Student: What is the target, and where does the binder sit?

Tutor: It is a universal stress protein family member from a Pseudonocardia bacterium. The site spans a helix and neighboring loops, mixing hydrophobic and charged side chains. All structures and outcomes here are model predictions, untested by experiment.

Student: The target sequence is: MQDVGRSIVVGVDGSESSLGAVRRAAAEARRRGSGPRLVDVLGWDPTPRVGSIVPDQHAFHESLVRLADRHLDAAVEVARVVAPDVGIDRANRDGCPGPVLADESTRAEMLVLGNRGHGGFVGLPAVPSR

The starting 89-residue minibinder is: PPPFDPDAAVARYGPYLPPRDQRDLERAAEVFREEQPRLERLVREGGLTQAQANRFFRSGFFFLREHLGRIPLENLLEVFRDQVEEVIQ

Structure prediction before any mutation:
């Protein structure tokens, strides 16, 4: 059974192209009577690479979270201009952009992506609910 | 001690990595070199010795290598600069 009003997920990475995607996601969510879900994927994988020599990186992770929250703040403001009457959901998530956004799309009505802005994924297909 | 050398790290670890990981390490070294003069000035102005700076930069270089291709480069650099500011304070 599909969930009417499931979110329209959009990736946020701090680039102008991702803000364009946010505008499109907000407009589409408004037309459908749902809400945009703004997801900033940190690219942080707690599983070390094989042969990794990585000491305690807690401080770097905290800084990454703060940066992601600043990017999400800006994206929310963009979404509010386009869809002032729509609820906006936001999250930062660990992991790689591709797999995380694919996971988000399994529970979303639509996935909206921007162009490659900062070396992230470009053009994951929108997956309709199902 | 001499400043941390990302090219030496590539030479030391690169040959033992799969090709994609080697390319990521080389890219991380290139990125770090571009930012290193600014970072070195910040840490010296903040009162860190070169030995302290080198330990921090080594940790940050491997943070960069670990996450390159997953985290946008500009975000990695901003995180790096943010952490320099935190350490100075």
């Amino acid at each position: 059974m599909q969930d009417v009003g499931r979110s329209i997920v959009v990736g946020v990475d701090g680039s102008e192209s991702s803000l364009g995607a946010v505008r499109r996601a907000a407009a589409e969510a408004r037309r459908r009577g749902s809400g945009p879900r703004l997801v900033d994927v940190l690219g942080w994988d707690p599983t070390p690479r094989v042969g990794s020599i990585v000491p305690d990186q807690h401080a770097f992770h905290e800084s990454l979270v703060r940066l992601a929250d600043r990017h999400l703040d800006a994206a929310v403001e963009v979404a509010r201009v386009v869809a002032p009457d729509v609820g906006i959901d936001r999250a930062n998530r660990d992991g790689c952009p591709g797999p995380v956004l694919a996971d988000e799309s399994t529970r979303a009505e639509m996935l909206v992506l921007g162009n490659r802005g900062h070396g992230g994924f470009v053009g994951l297909p929108a997956v309709p609910s199902r | 001690p001499p400043p941390f050398d990302p090219d030496a790290a590539v030479a030391r670890y690169g040959p033992y990595l799969p090709p994609r990981d080697q390319r990521d390490l080389e890219r991380a070294a290139e990125v770090f070199r571009e930012e290193q003069p600014r970072l070195e000035r910040l840490v010296r102005e903040g009162g860190l010795t070169q030995a302290q700076a080198n330990r921090f930069f080594r940790s940050g270089f491997f943070f960069l290598r670990e996450h390159l291709g997953r985290i946008p480069l500009e975000n990695l650099l901003e995180v790096f600069r943010d952490q320099v500011e935190e350490v100075i304070q």

Is binding lost with the binder swaps G60D, E74S and V79A?

Tutor: Gly60 grazes target Phe60, Glu74 touches target His118, and Val79 packs against target Phe60, Ser63 and Leu64. Yes, predicted binding declines, and no reliable pose emerges. Trimming Val79 may remove useful packing, but any of the swaps could be responsible.

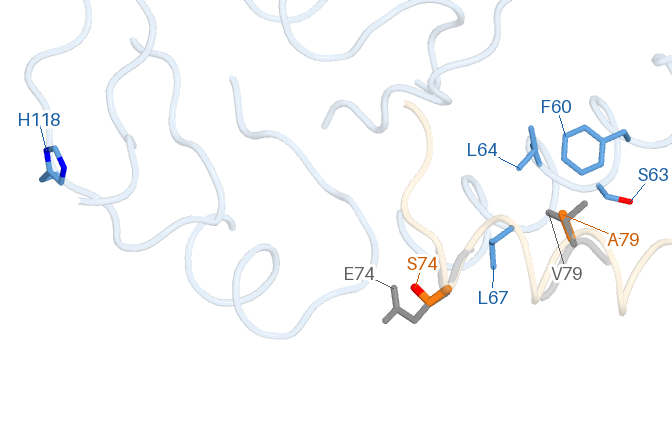
V79A and E74S near target Phe60, Leu64 and His118, with old side chains gray, new ones orange and target residues blue. Throughout, dashed lines are the polar contacts of just the one model drawn; some don't hold up in repeat predictions, and the text doesn't count them.

Student: True or false: with L64I and Q83H, the binder no longer binds as well as the parent sequence.

Tutor: Binder Leu64 makes no lasting contact; Gln83 packs and hydrogen-bonds at target Ala59 and Ser63, and touches Phe60. False; it is predicted to bind better, and this becomes the parent sequence. His83 keeps the Ser63 bond and packs against Ala59 and Phe60. Its ring may suit that surface, though Ile64 could help indirectly.

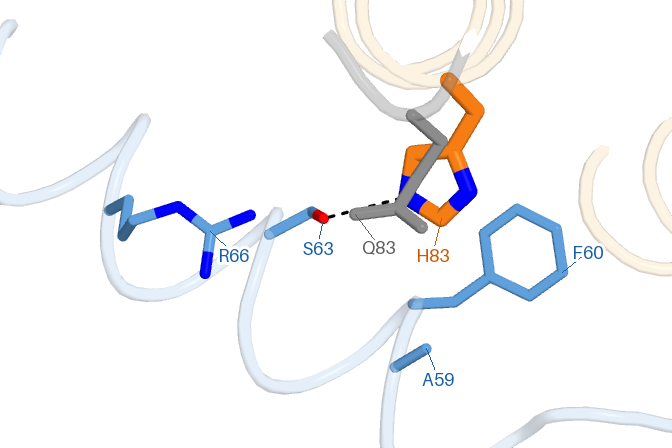
Q83H beside target Ala59, Phe60 and Ser63.

Student: How does binding shift, if at all, with S59K and R70K?

Tutor: Ser59 touches target Pro55 and Phe60; binder Arg70 bonds to target Gly43's backbone and rests against Asp45. Predicted binding hardly shifts, so the parent sequence stays. Lys59 keeps Pro55, while Lys70 forms a salt bridge with Asp45, perhaps offsetting lost contacts.

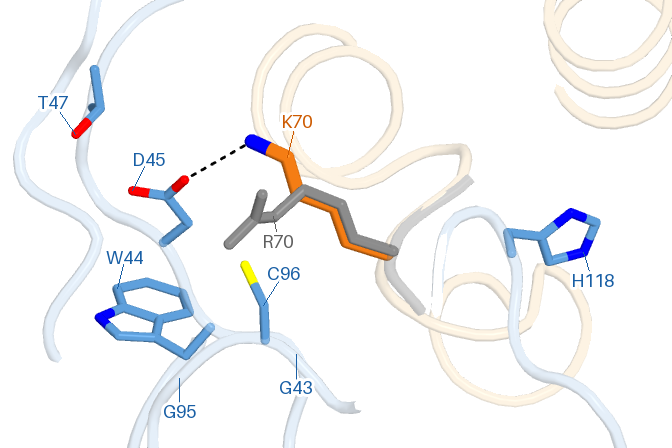
R70K near target Gly43 and Asp45.

Student: Tell me if E66Q with E78M compromises binding.

Tutor: Glu66 touches target Arg49 and Val54 and hydrogen-bonds to Ser52; Glu78 touches target Leu67 and pairs with target Arg70. Yes, predicted binding is badly compromised. The pose moves: Gln66 bonds to target Gln57, Met78 keeps only Leu67, and packing on target Trp44 is lost. Removing two negative charges near target arginines may be why.

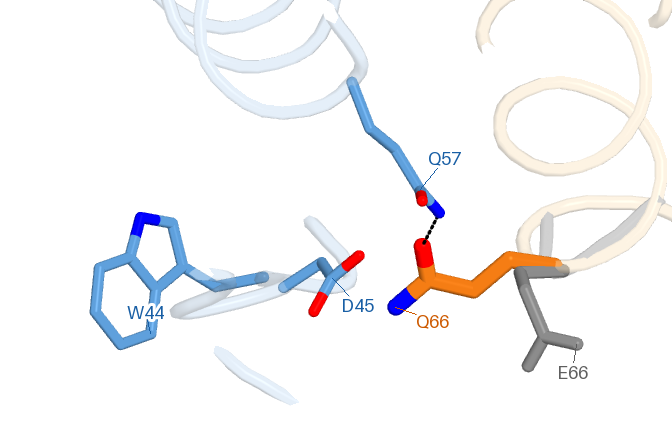
E66Q near target Trp44, Asp45 and Gln57, with the old binder laid onto the new pose.

Student: Say what E66H, L68F and R70E do to the interaction.

Tutor: Glu66 lies against target Arg49, Leu68 brushes it, and binder Arg70 meets target Gly43 and Asp45. They loosen the modelled interaction greatly, leaving no dependable pose. Glu70 might repel Asp45, though no swap is isolated.

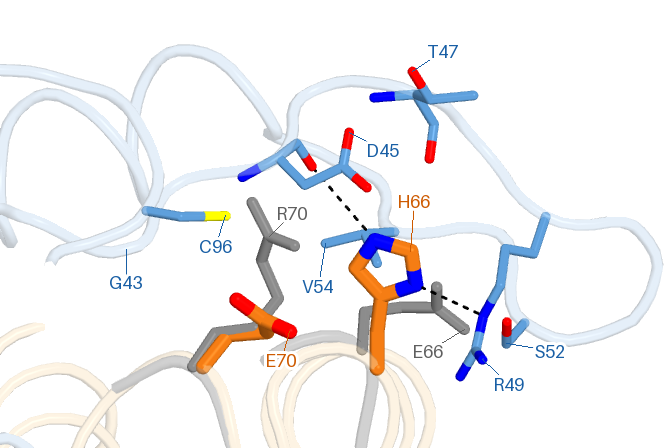
E66H and R70E near target Asp45, Arg49 and Ser52.

Student: Is binding lost with E66G, H67M and N75Y?

Tutor: Besides Glu66's loop contacts, His67 rests on target Trp44, and Asn75 bonds to target Asp13's backbone and touches Leu67. Yes, predicted binding falls steeply, with no trustworthy pose. Several polar contacts are at risk together, so the cause is unclear.

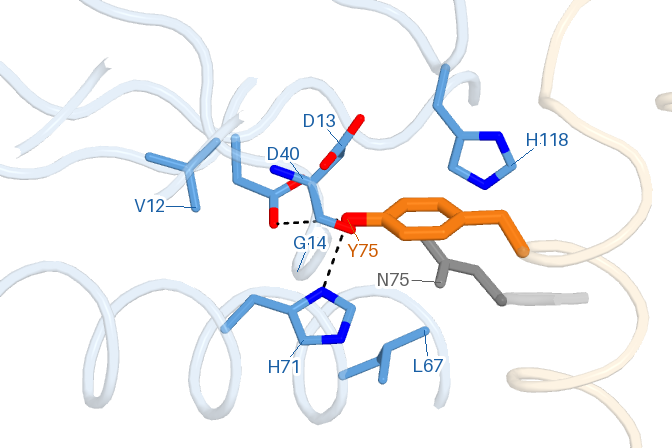
N75Y near target Asp13, Leu67 and His71.

Student: True or false: with F63L, the binder no longer matches the parent sequence.

Tutor: Phe63, on the third helix, packs against target Trp44, Phe60 and Leu64. True, it is expected to bind less well. Leu63 reaches only Phe60, suggesting that an aromatic ring spans this hydrophobic patch better.

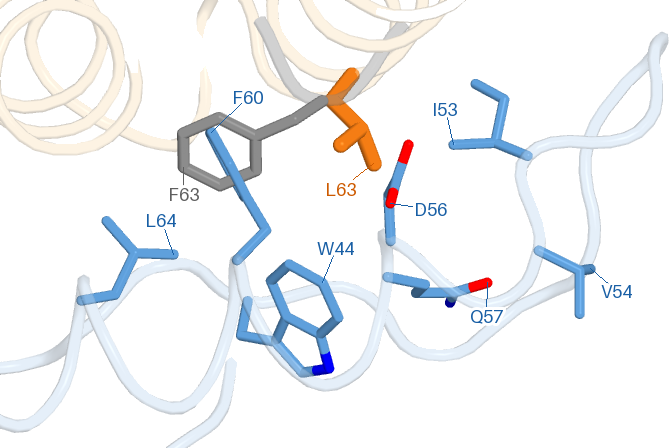
F63L near target Trp44, Phe60 and Leu64.

Student: Could you tell me how binding shifts with F62Y?

Tutor: Phe62 leans on target Ile53. Binding shifts downward in the prediction. The binder repositions, Tyr62 meets target Gln57, and binder Phe63 and His67 leave target Trp44. The added hydroxyl may suit the nonpolar loop poorly.

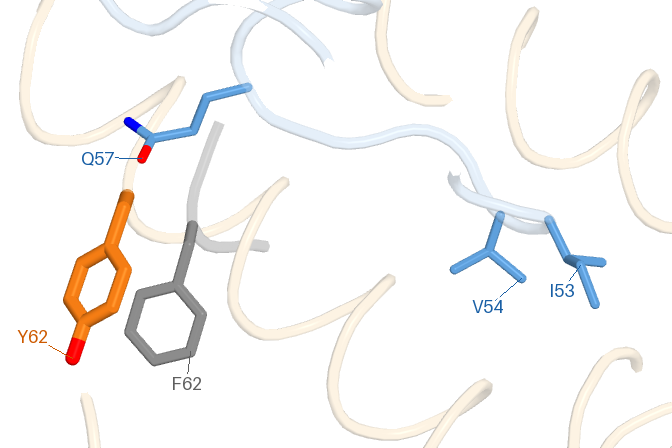
F62Y near target Ile53, Val54 and Gln57.

Student: Tell me if I71T compromises binding.

Tutor: Ile71, in a binder loop, packs against target Leu42, Gly43 and Leu64. No, predicted binding is intact, though the parent sequence stays. Thr71 only skims Leu42 and Gly43, so that packing seems dispensable, or new neighboring contacts compensate.

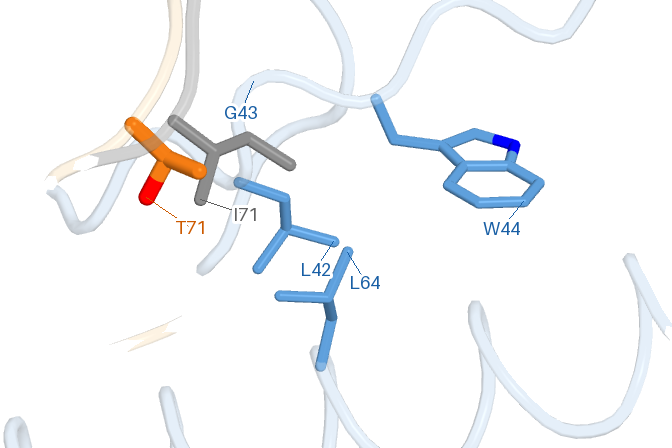
I71T near target Leu42, Gly43 and Leu64.

Student: Say what S59F does to the interaction.

Tutor: Ser59 sits against target Pro55 and Phe60. The swap loosens the computed interaction. Phe59 adds target Val54, but binder Phe63 loses target Leu64 and Asn75 loses its backbone bond. A rigid, bulky ring may displace better contacts.

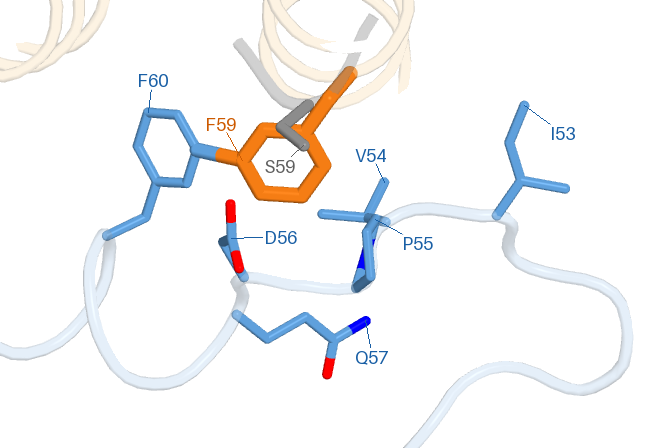
S59F near target Val54, Pro55 and Phe60.

Student: Is binding lost with V79N?

Tutor: Val79, on the fourth helix, nestles against target Phe60, Ser63 and Leu64. Yes, predicted binding declines sharply, and no convincing pose remains. Burying a polar amide there is probably costly. The earlier alanine mutant also fits a need for hydrophobic packing.

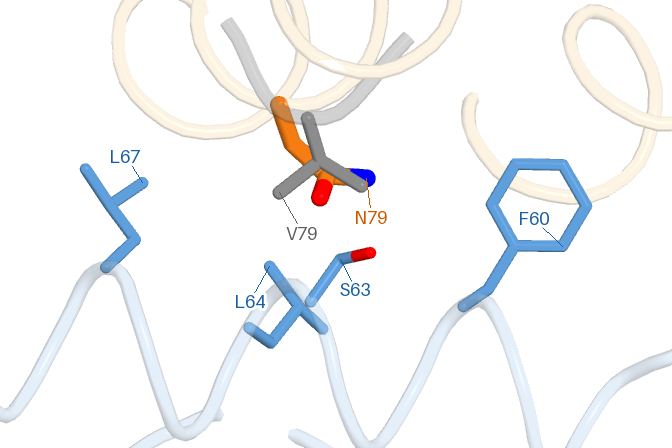
V79N near target Phe60, Ser63 and Leu64.

Student: True or false: with E78M alone, the binder falls short of the parent sequence.

Tutor: Glu78 packs against target Leu67 and forms a salt bridge with target Arg70. True, predicted binding is weaker. Met78 scarcely reaches either, so the charge pair probably matters. The drop is smaller than with E66Q included, suggesting that Glu66 matters too.

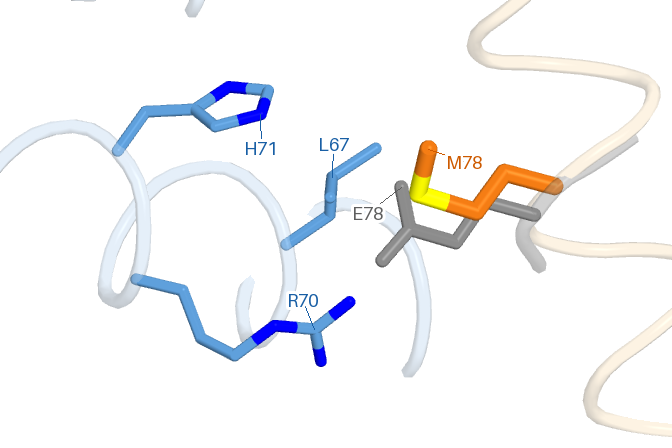
E78M near target Leu67 and Arg70.

Student: How does binding shift with R65F?

Tutor: Arg65, on the third helix, sits close to the likewise positive target Arg49. Predicted binding shifts upward, and this mutant becomes the parent sequence. Phe65 packs against Arg49 and bonds to it through its own backbone, while binder Tyr16 and Leu17 gain loop contacts. Replacing repulsion with packing is the likely benefit.

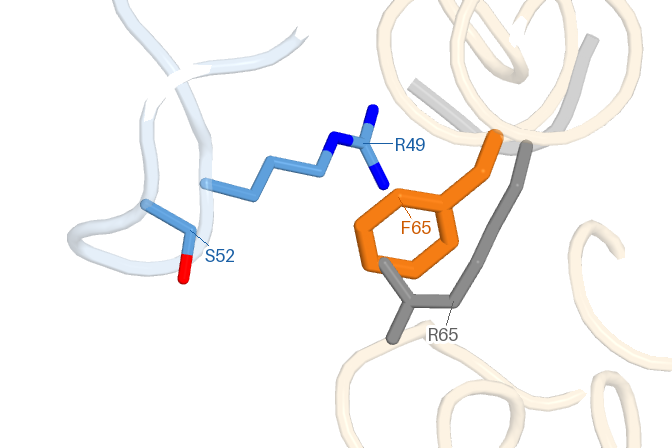
R65F near target Arg49 and Ser52.

Student: Tell me if F56V, R58L and S59G compromise binding.

Tutor: Phe56 and Arg58 have no persistent contacts; Ser59's backbone now bonds to target Gln57. They don't; they strengthen predicted binding, and all are carried forward. The new residues only brush the target around Pro55, but binder Asp21 and Asp24 gain contacts with target Arg49. Less bulk may let the binder settle, though no single swap can take credit.

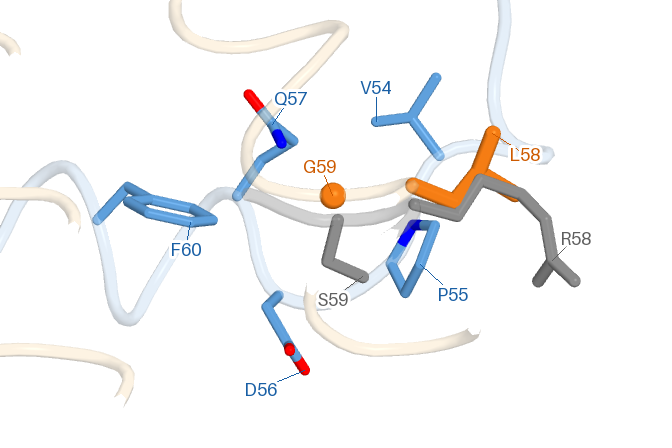
S59G and R58L near target Val54, Pro55 and Phe60.

Student: Say what F62V does to the interaction.

Tutor: Phe62 now packs against target Val50 and Val54. The swap loosens the predicted interaction. Val62 touches target Ile53, Pro55 and Gln57 instead, and binder Asp21 and Asp24 lose contacts with target Arg49. A large nonpolar ring may hold this loop best.

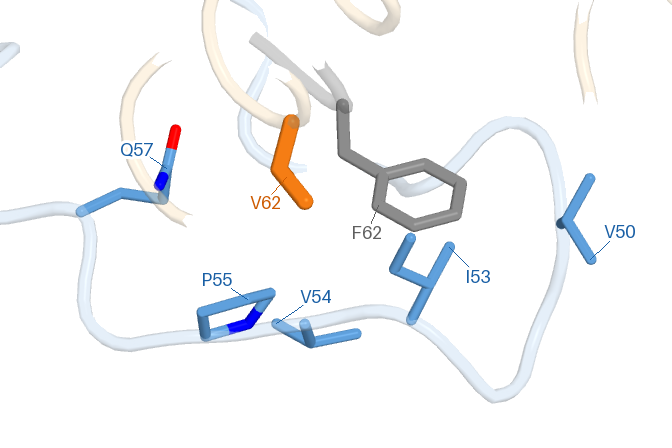
F62V near target Val50, Ile53 and Val54.

Student: Is binding lost with A53V?

Tutor: Ala53, on the third helix, makes no regular target contact. Yes, modelled binding declines. Val53 makes none either, although binder Asp21's salt bridge with target Arg49 disappears. Direct contacts don't explain this result.

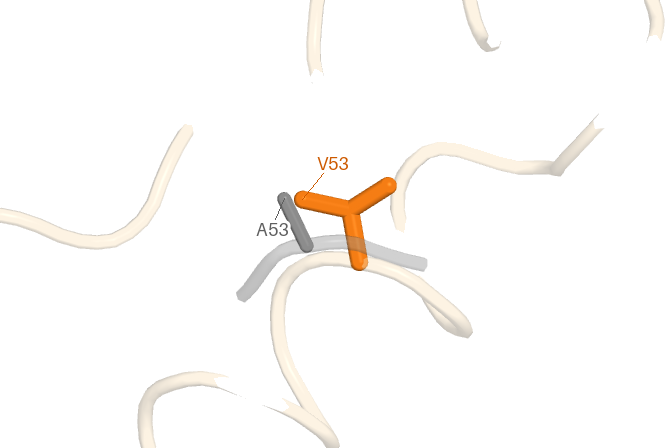
A53V, with no target residue close enough to draw.

Student: True or false: with D21E, F62M and F63N, the binder no longer binds as well as the parent sequence.

Tutor: Asp21 pairs with target Arg49, Phe62 covers target Val50 and Val54, and Phe63 meets target Trp44 and Phe60. True, it is predicted to bind less well. Glu21 keeps the salt bridge, Met62 touches target Pro55, and Asn63 bonds to Pro55's backbone and keeps Phe60 but loses Trp44. Losing both rings is a plausible cause, consistent with the single swaps.

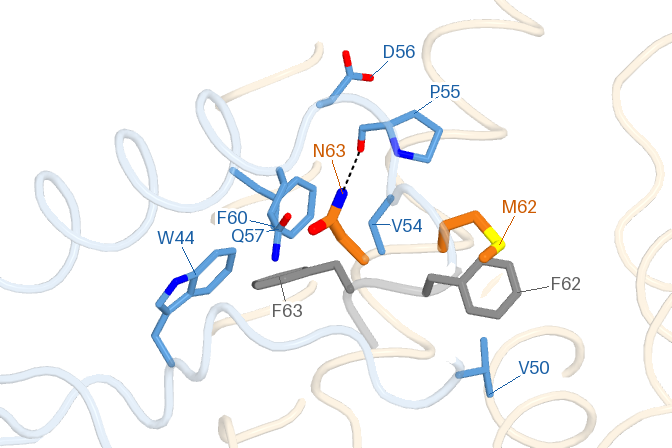
F63N and F62M near target Trp44, Val54, Pro55 and Phe60.

Student: Which design comes out best?

Tutor: The one carrying F56V, R58L, S59G, L64I, R65F and Q83H, predicted to bind far better than the start, with a confidently modelled interface: PPPFDPDAAVARYGPYLPPRDQRDLERAAEVFREEQPRLERLVREGGLTQAQANRVFLGGFFFIFEHLGRIPLENLLEVFRDHVEEVIQ

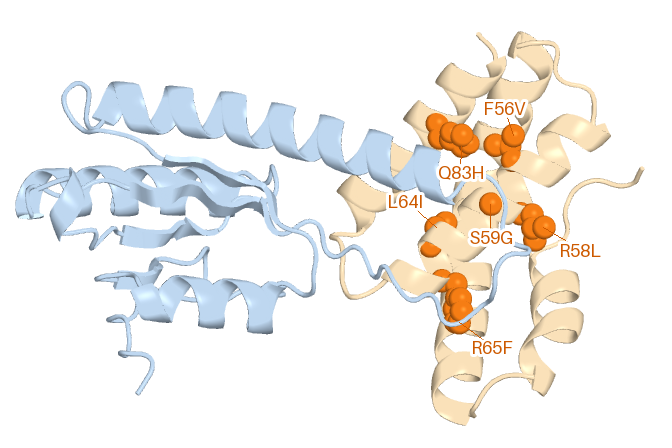
The final complex, target pale blue and binder pale orange, with side chains that differ from the start as orange spheres.

Student: What does this target want from a binder?

Tutor: The predictions favor hydrophobic cover for target Trp44, Phe60 and Leu64, supplied by binder Phe63 and Val79, with Phe62 against target Val50 and Val54. Around target Arg49, they favor binder Phe65 and the acidic Asp21, Asp24 and Glu66. Binder Glu78 pairs with target Arg70, and His83 packs against target Phe60. On evidence from combined swaps, binder position 70 suits a positive residue and 59 a small one, while 71 tolerates threonine even alone. The predictions argue against positive charge at binder position 65, a polar side chain at 79, a bulky ring at 59, valine at 53, and giving up the acid at 78 or the phenylalanines at 62 and 63.